Biochemist: A glutamate in one of the target's loops pairs its backbone with the CDR3 of our binder, a nanobody. The target is a glycosyl hydrolase family 36 C-terminal domain-containing protein.

Target sequence: MMGTLGIGSNLNEWSDEWIEQSGEFIGQYKGIRHLVQFGRQFRLTALRHKGVTAVQYSNTEGSDHVLFAFLHSQKLGEPLPRLRLAGLQADKSYLIEELGLSVSGRALMNIGVELPLRGDFDSLVYRIREQV

Starting nanobody: QVQLQESGGGLVQAGGSLRLSCAASGRSVSNLETGWYRQAPGKERELVATIFVNGNTRYADSVRGRFTIARDNAKNTVYLQMNSLNPEDTAVYYCNARDLNPETLSFESYWGQGTQVTVSS

Structural biologist: That glutamate is E114, numbering each chain sequentially rather than by an antibody scheme. Every structure and binding effect we discuss is computed, not measured.

Biochemist: Does binding rise after the nanobody mutation L105A?

Structural biologist: No, predicted binding falls sharply. This CDR3 leucine nestles among target V103, A107, L108, I111, G112 and V113 while its backbone pairs with E114. Alanine yields no reliable bound arrangement, probably because a methyl group cannot fill that hydrophobic patch.

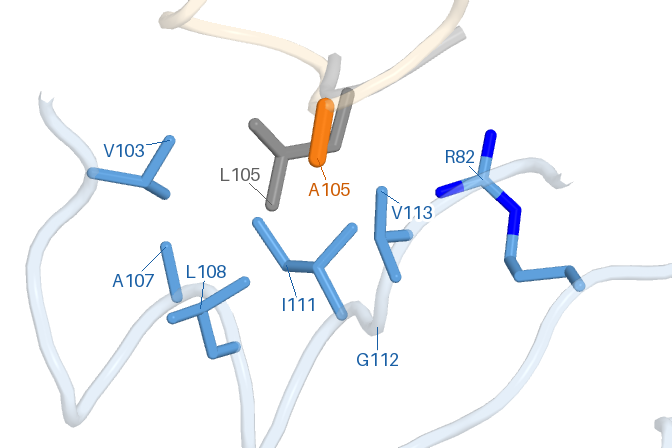
L105A near target V103, A107 and I111, with the old side chain gray, the new one orange and target residues blue. These views use one predicted model apiece and draw its polar contacts as dashes; a bond that most other predictions lack is treated as absent in the text.

Biochemist: Could R58K give a tighter hold?

Structural biologist: Yes, the modelled hold is tighter, making this the running best. Both residues, in CDR2, form a salt bridge with target D122 and a hydrogen bond to the S123 backbone. Binder N56 gains contact with target Y29, but the cause of the improvement is unclear.

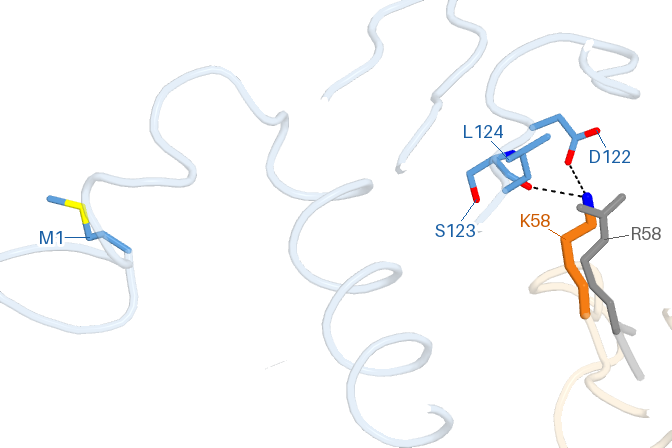
R58K beside target D122 and S123.

Biochemist: Does adding F107V cost affinity?

Structural biologist: No, it gains predicted affinity and is carried forward. In CDR3, valine keeps phenylalanine's contacts with target E114 and P116 and trades L99 for L80, while binder L105 loses target V113. The smaller hydrophobic group may fit more easily.

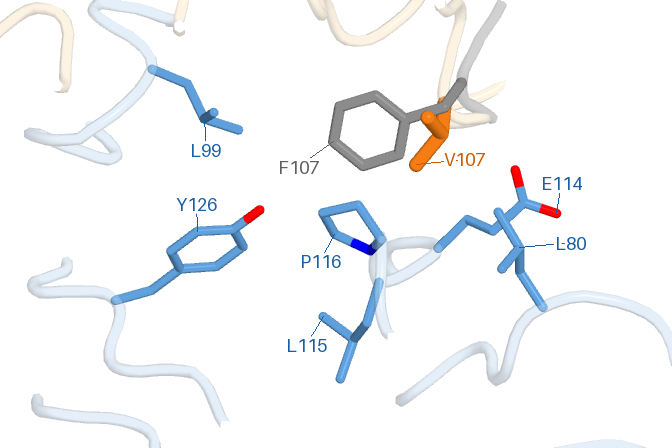
F107V among target L80, L99, E114 and P116.

Biochemist: With L100Y added, is the nanobody a weaker or stronger partner?

Structural biologist: Stronger, by prediction, so it joins the running best. Like leucine, this CDR3 tyrosine lies against target L99, L101 and V113, but it adds hydrogen bonds to Y126 and the E114 backbone. A ring with a hydroxyl seems to suit a greasy surface with polar edges. Binder R98 also gains a hydrogen bond to target P116's backbone.

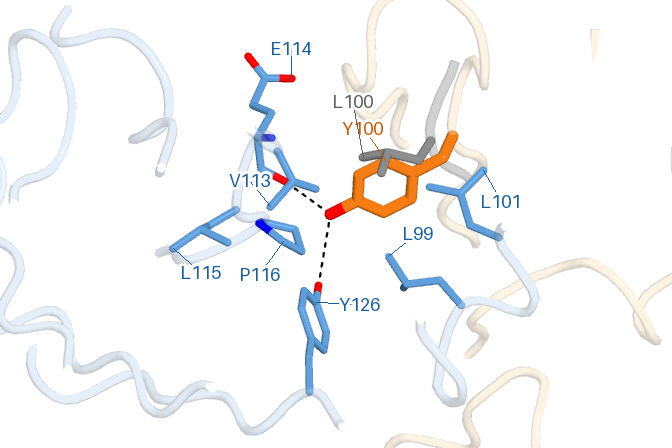
L100Y among target L99, L101, E114 and Y126.

Biochemist: Tell me whether binding rises after L32I.

Structural biologist: No, it stays flat in the model, so leucine remains. Neither CDR1 residue consistently touches the target. Binder Y100 loses its bond to target Y126, suggesting that bond is dispensable.

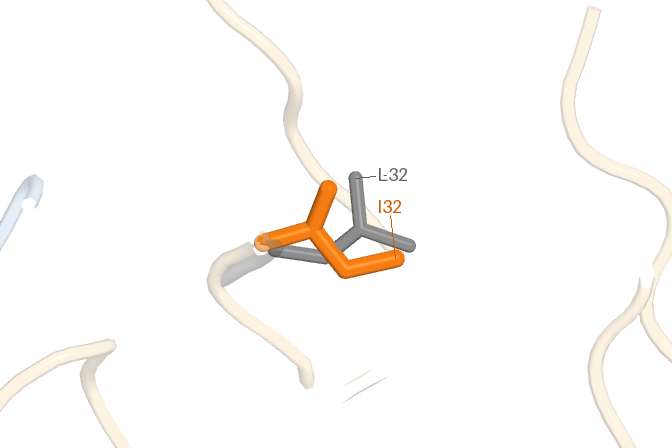
L32I, with no target residue close enough to draw.

Biochemist: Could T104Q tighten the hold?

Structural biologist: No, a looser hold is expected. This CDR3 position keeps its backbone hydrogen bond to target R82, but binder S106 loses its own bond to R82, and Y100 its bond to target Y126. Replacing branched threonine may unsettle the loop.

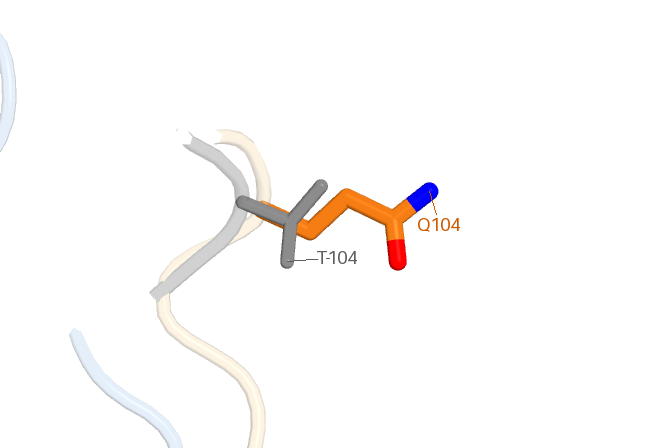
T104Q, with no target residue within drawing range.

Biochemist: Does the running best lose affinity with L105A?

Structural biologist: Yes, predicted affinity is lost. Alanine retains the backbone pairing with target E114 and touches V113, but gives up V103, A107, I111 and G112. Binder Y100 and V107 shed contacts too, so leucine probably steadies its neighbours.

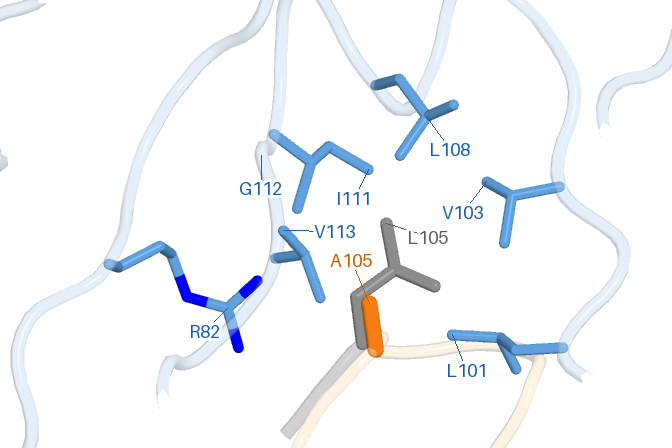
L105A facing target V103, I111, G112 and V113.

Biochemist: Is the E103L candidate a weaker or stronger partner?

Structural biologist: Apparently neither, as modelled, and it is not kept. Glutamate and leucine at this CDR3 position both merely graze target I111, leaving little opportunity for hydrophobic burial.

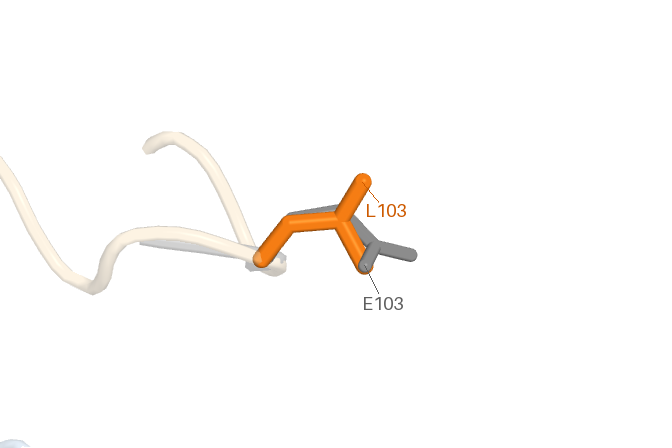
E103L, with no target residue near enough to show.

Biochemist: Does binding rise after N54R?

Structural biologist: No, computed binding falls steeply. In CDR2, asparagine rests against target E97; arginine keeps that contact and adds a salt bridge with E98. However, binder F52 loses its contact with E98, and V53 its backbone pairing there. The long side chain may displace the loop, and new contacts elsewhere, including with target R118, do not compensate.

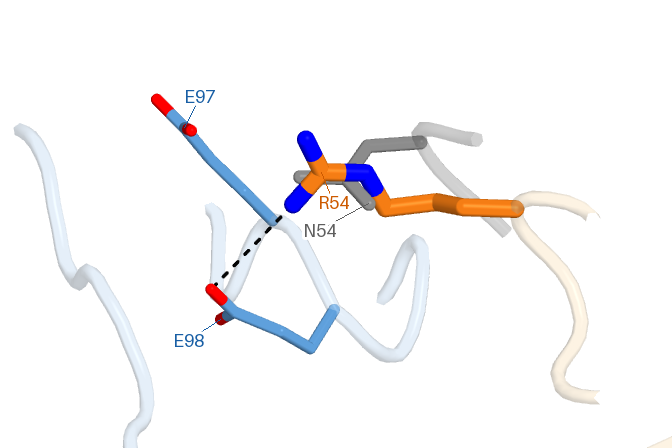
N54R beside target E97 and E98.

Biochemist: Could E103S give a firmer grip?

Structural biologist: No, the predicted grip stays similar, and glutamate remains. Serine also only brushes target I111, so this position seems indifferent to charge and size.

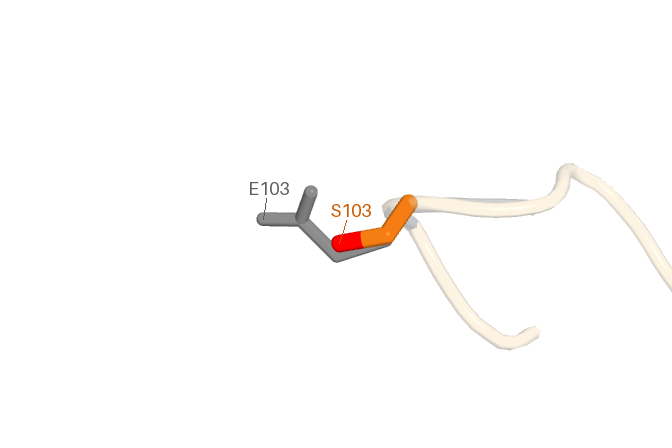
E103S, with no target residue in drawing range.

Biochemist: Does the S109Y candidate lose affinity?

Structural biologist: Yes, it loses modelled affinity. This CDR3 serine has no lasting target contact, whereas tyrosine reaches target L80 and R118 and hydrogen-bonds to the latter. Those added contacts don't explain the decline.

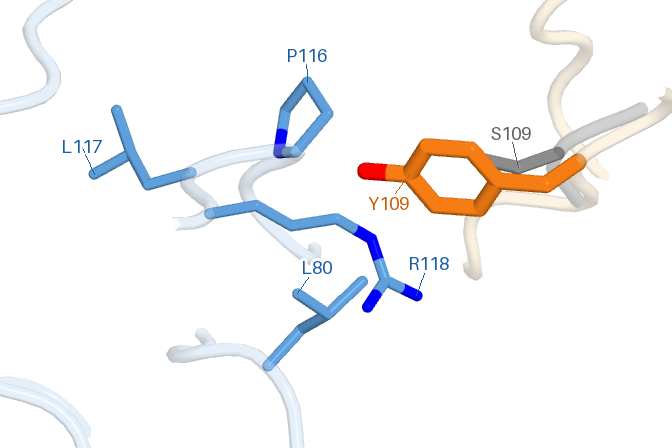
S109Y near target L80 and R118.

Biochemist: Does K58T make a weaker or stronger partner?

Structural biologist: Neither, the prediction suggests, so lysine stays. Threonine gives up the bonds to target D122 and S123, and the binder also loses contacts with target Q28. Meanwhile, binder Y37 and R45 reach target D120, and binder L47 meets target F121, perhaps offsetting the losses.

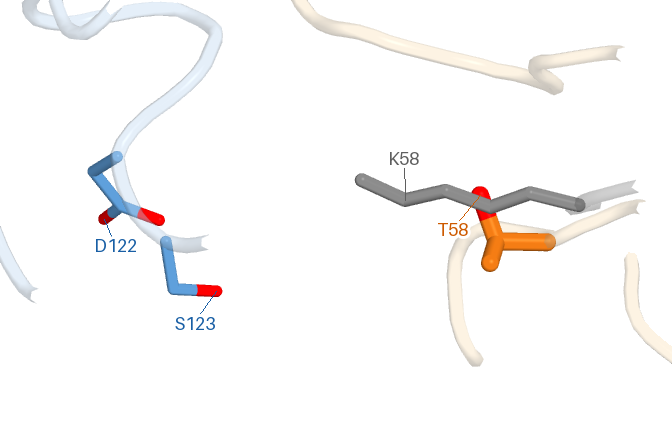
K58T beside target D122 and S123.

Biochemist: Tell me whether binding rises with Y59K.

Structural biologist: No, computed binding is level, and the running best stands. The CDR2 tyrosine only skims target E24, and lysine finds no stable partner despite its complementary charge.

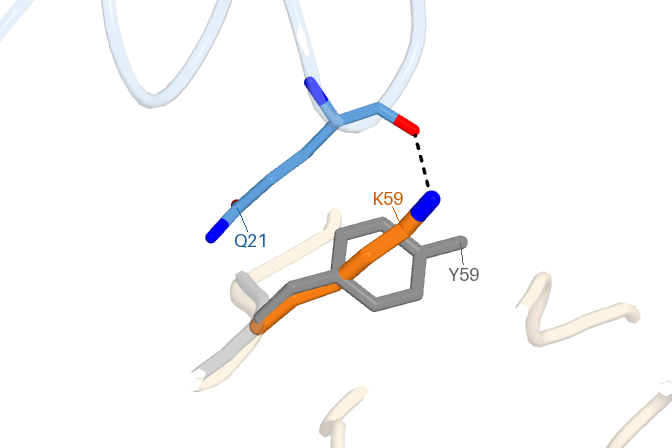
Y59K near target Q21, with the old binder laid onto the new pose.

Biochemist: Could L105D strengthen the hold?

Structural biologist: No, the expected hold is far looser. Leucine covers target V103, A107, I111 and G112, whereas the aspartate candidate cannot be placed with confidence. Burying a charge in that nonpolar patch is probably costly.

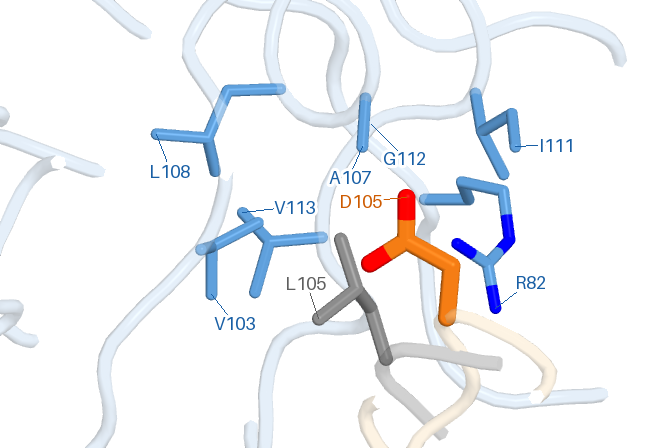
L105D among target V103, A107, I111 and G112.

Biochemist: Does F52R cost affinity?

Structural biologist: Yes, the predicted loss is large. The CDR2 phenylalanine leans on target E98, while arginine instead forms a salt bridge with D122. Binder V53 loses its backbone pairing with target E98, and binder N54 leaves target E97. As with N54R, a new salt bridge seems a poor trade for a well-seated loop.

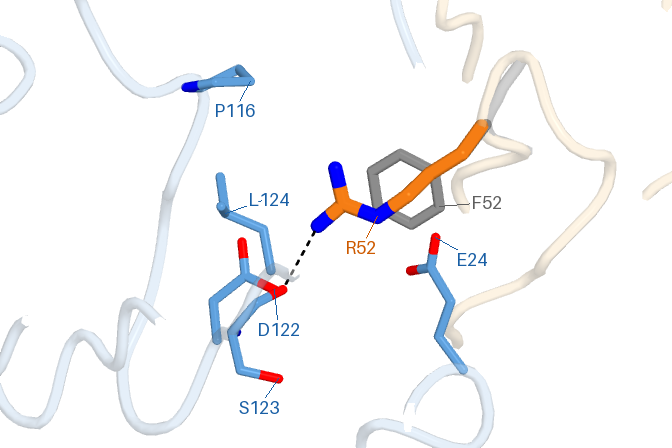
F52R near target P116, D122 and S123, with the old binder laid onto the new pose.

Biochemist: Is the R98V candidate a weaker or stronger partner?

Structural biologist: Weaker, it appears from the model. Valine in this CDR3 position still touches target P116 but cannot replace arginine's hydrogen bond to its backbone. Binder N56 and T57 also let go of target Q28. K58T tolerates similar losses, though possibly only because it gains other contacts.

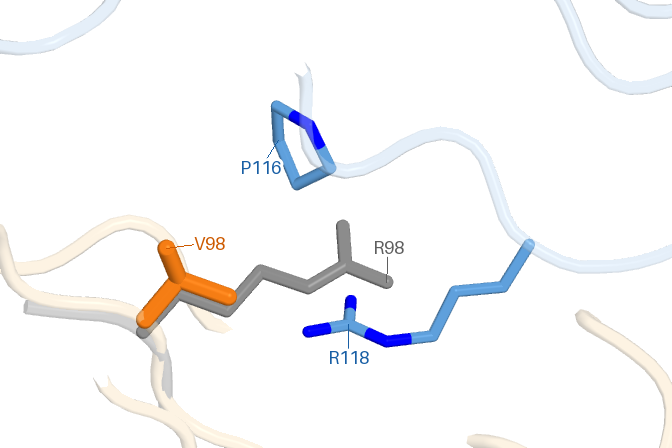
R98V beside target P116 and R118.

Biochemist: Does binding rise after V107A?

Structural biologist: No, it is predicted to fall. Alanine preserves the backbone hydrogen bond to target E114 but loses valine's packing against E114 and P116. Since valine also beats phenylalanine, an intermediate size seems to fit best.

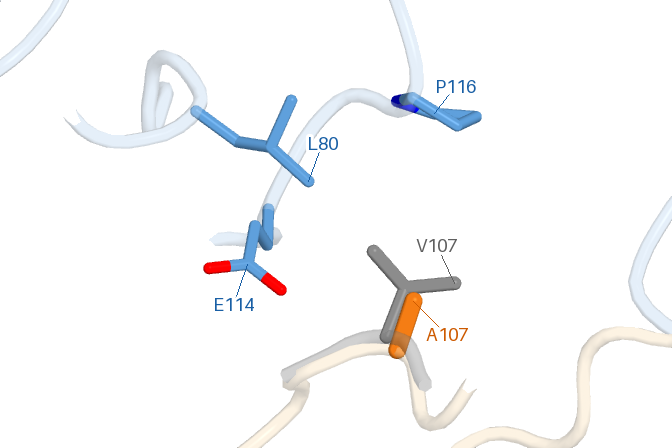
V107A near target L80, E114 and P116.

Biochemist: Which candidate is best overall?

Structural biologist: R58K+L100Y+F107V, which is predicted to bind far better than the start and has a confidently modelled interface.

Its sequence: QVQLQESGGGLVQAGGSLRLSCAASGRSVSNLETGWYRQAPGKERELVATIFVNGNTKYADSVRGRFTIARDNAKNTVYLQMNSLNPEDTAVYYCNARDYNPETLSVESYWGQGTQVTVSS

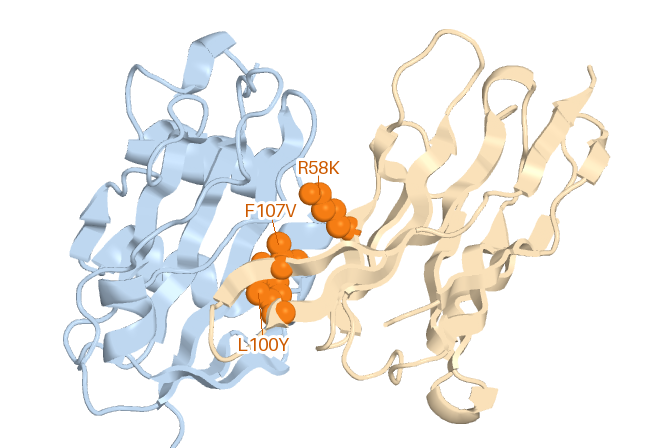
The whole final complex, with the target pale blue, the binder pale orange and the side chains of R58K+L100Y+F107V as orange spheres.

Biochemist: What does this target want from a binder?

Structural biologist: The predictions favor a CDR3 that covers the hydrophobic surface around target E114 while hydrogen-bonding to nearby backbone. In the binder, that means leucine at 105, a mid-sized valine at 107 and tyrosine's ring and hydroxyl at 100, supported by arginine at 98 and threonine at 104. In CDR2, they favor phenylalanine at 52 and asparagine at 54, with the V53 backbone paired to target E98. Lysine is preferred to arginine at 58, though threonine does about as well.

Binder positions 32, 59 and 103 tolerate the mutations tried. The predictions argue against shrinking or charging 105, arginine at 52 or 54, alanine at 107 and tyrosine at 109, even where the new side chain offers an extra bond.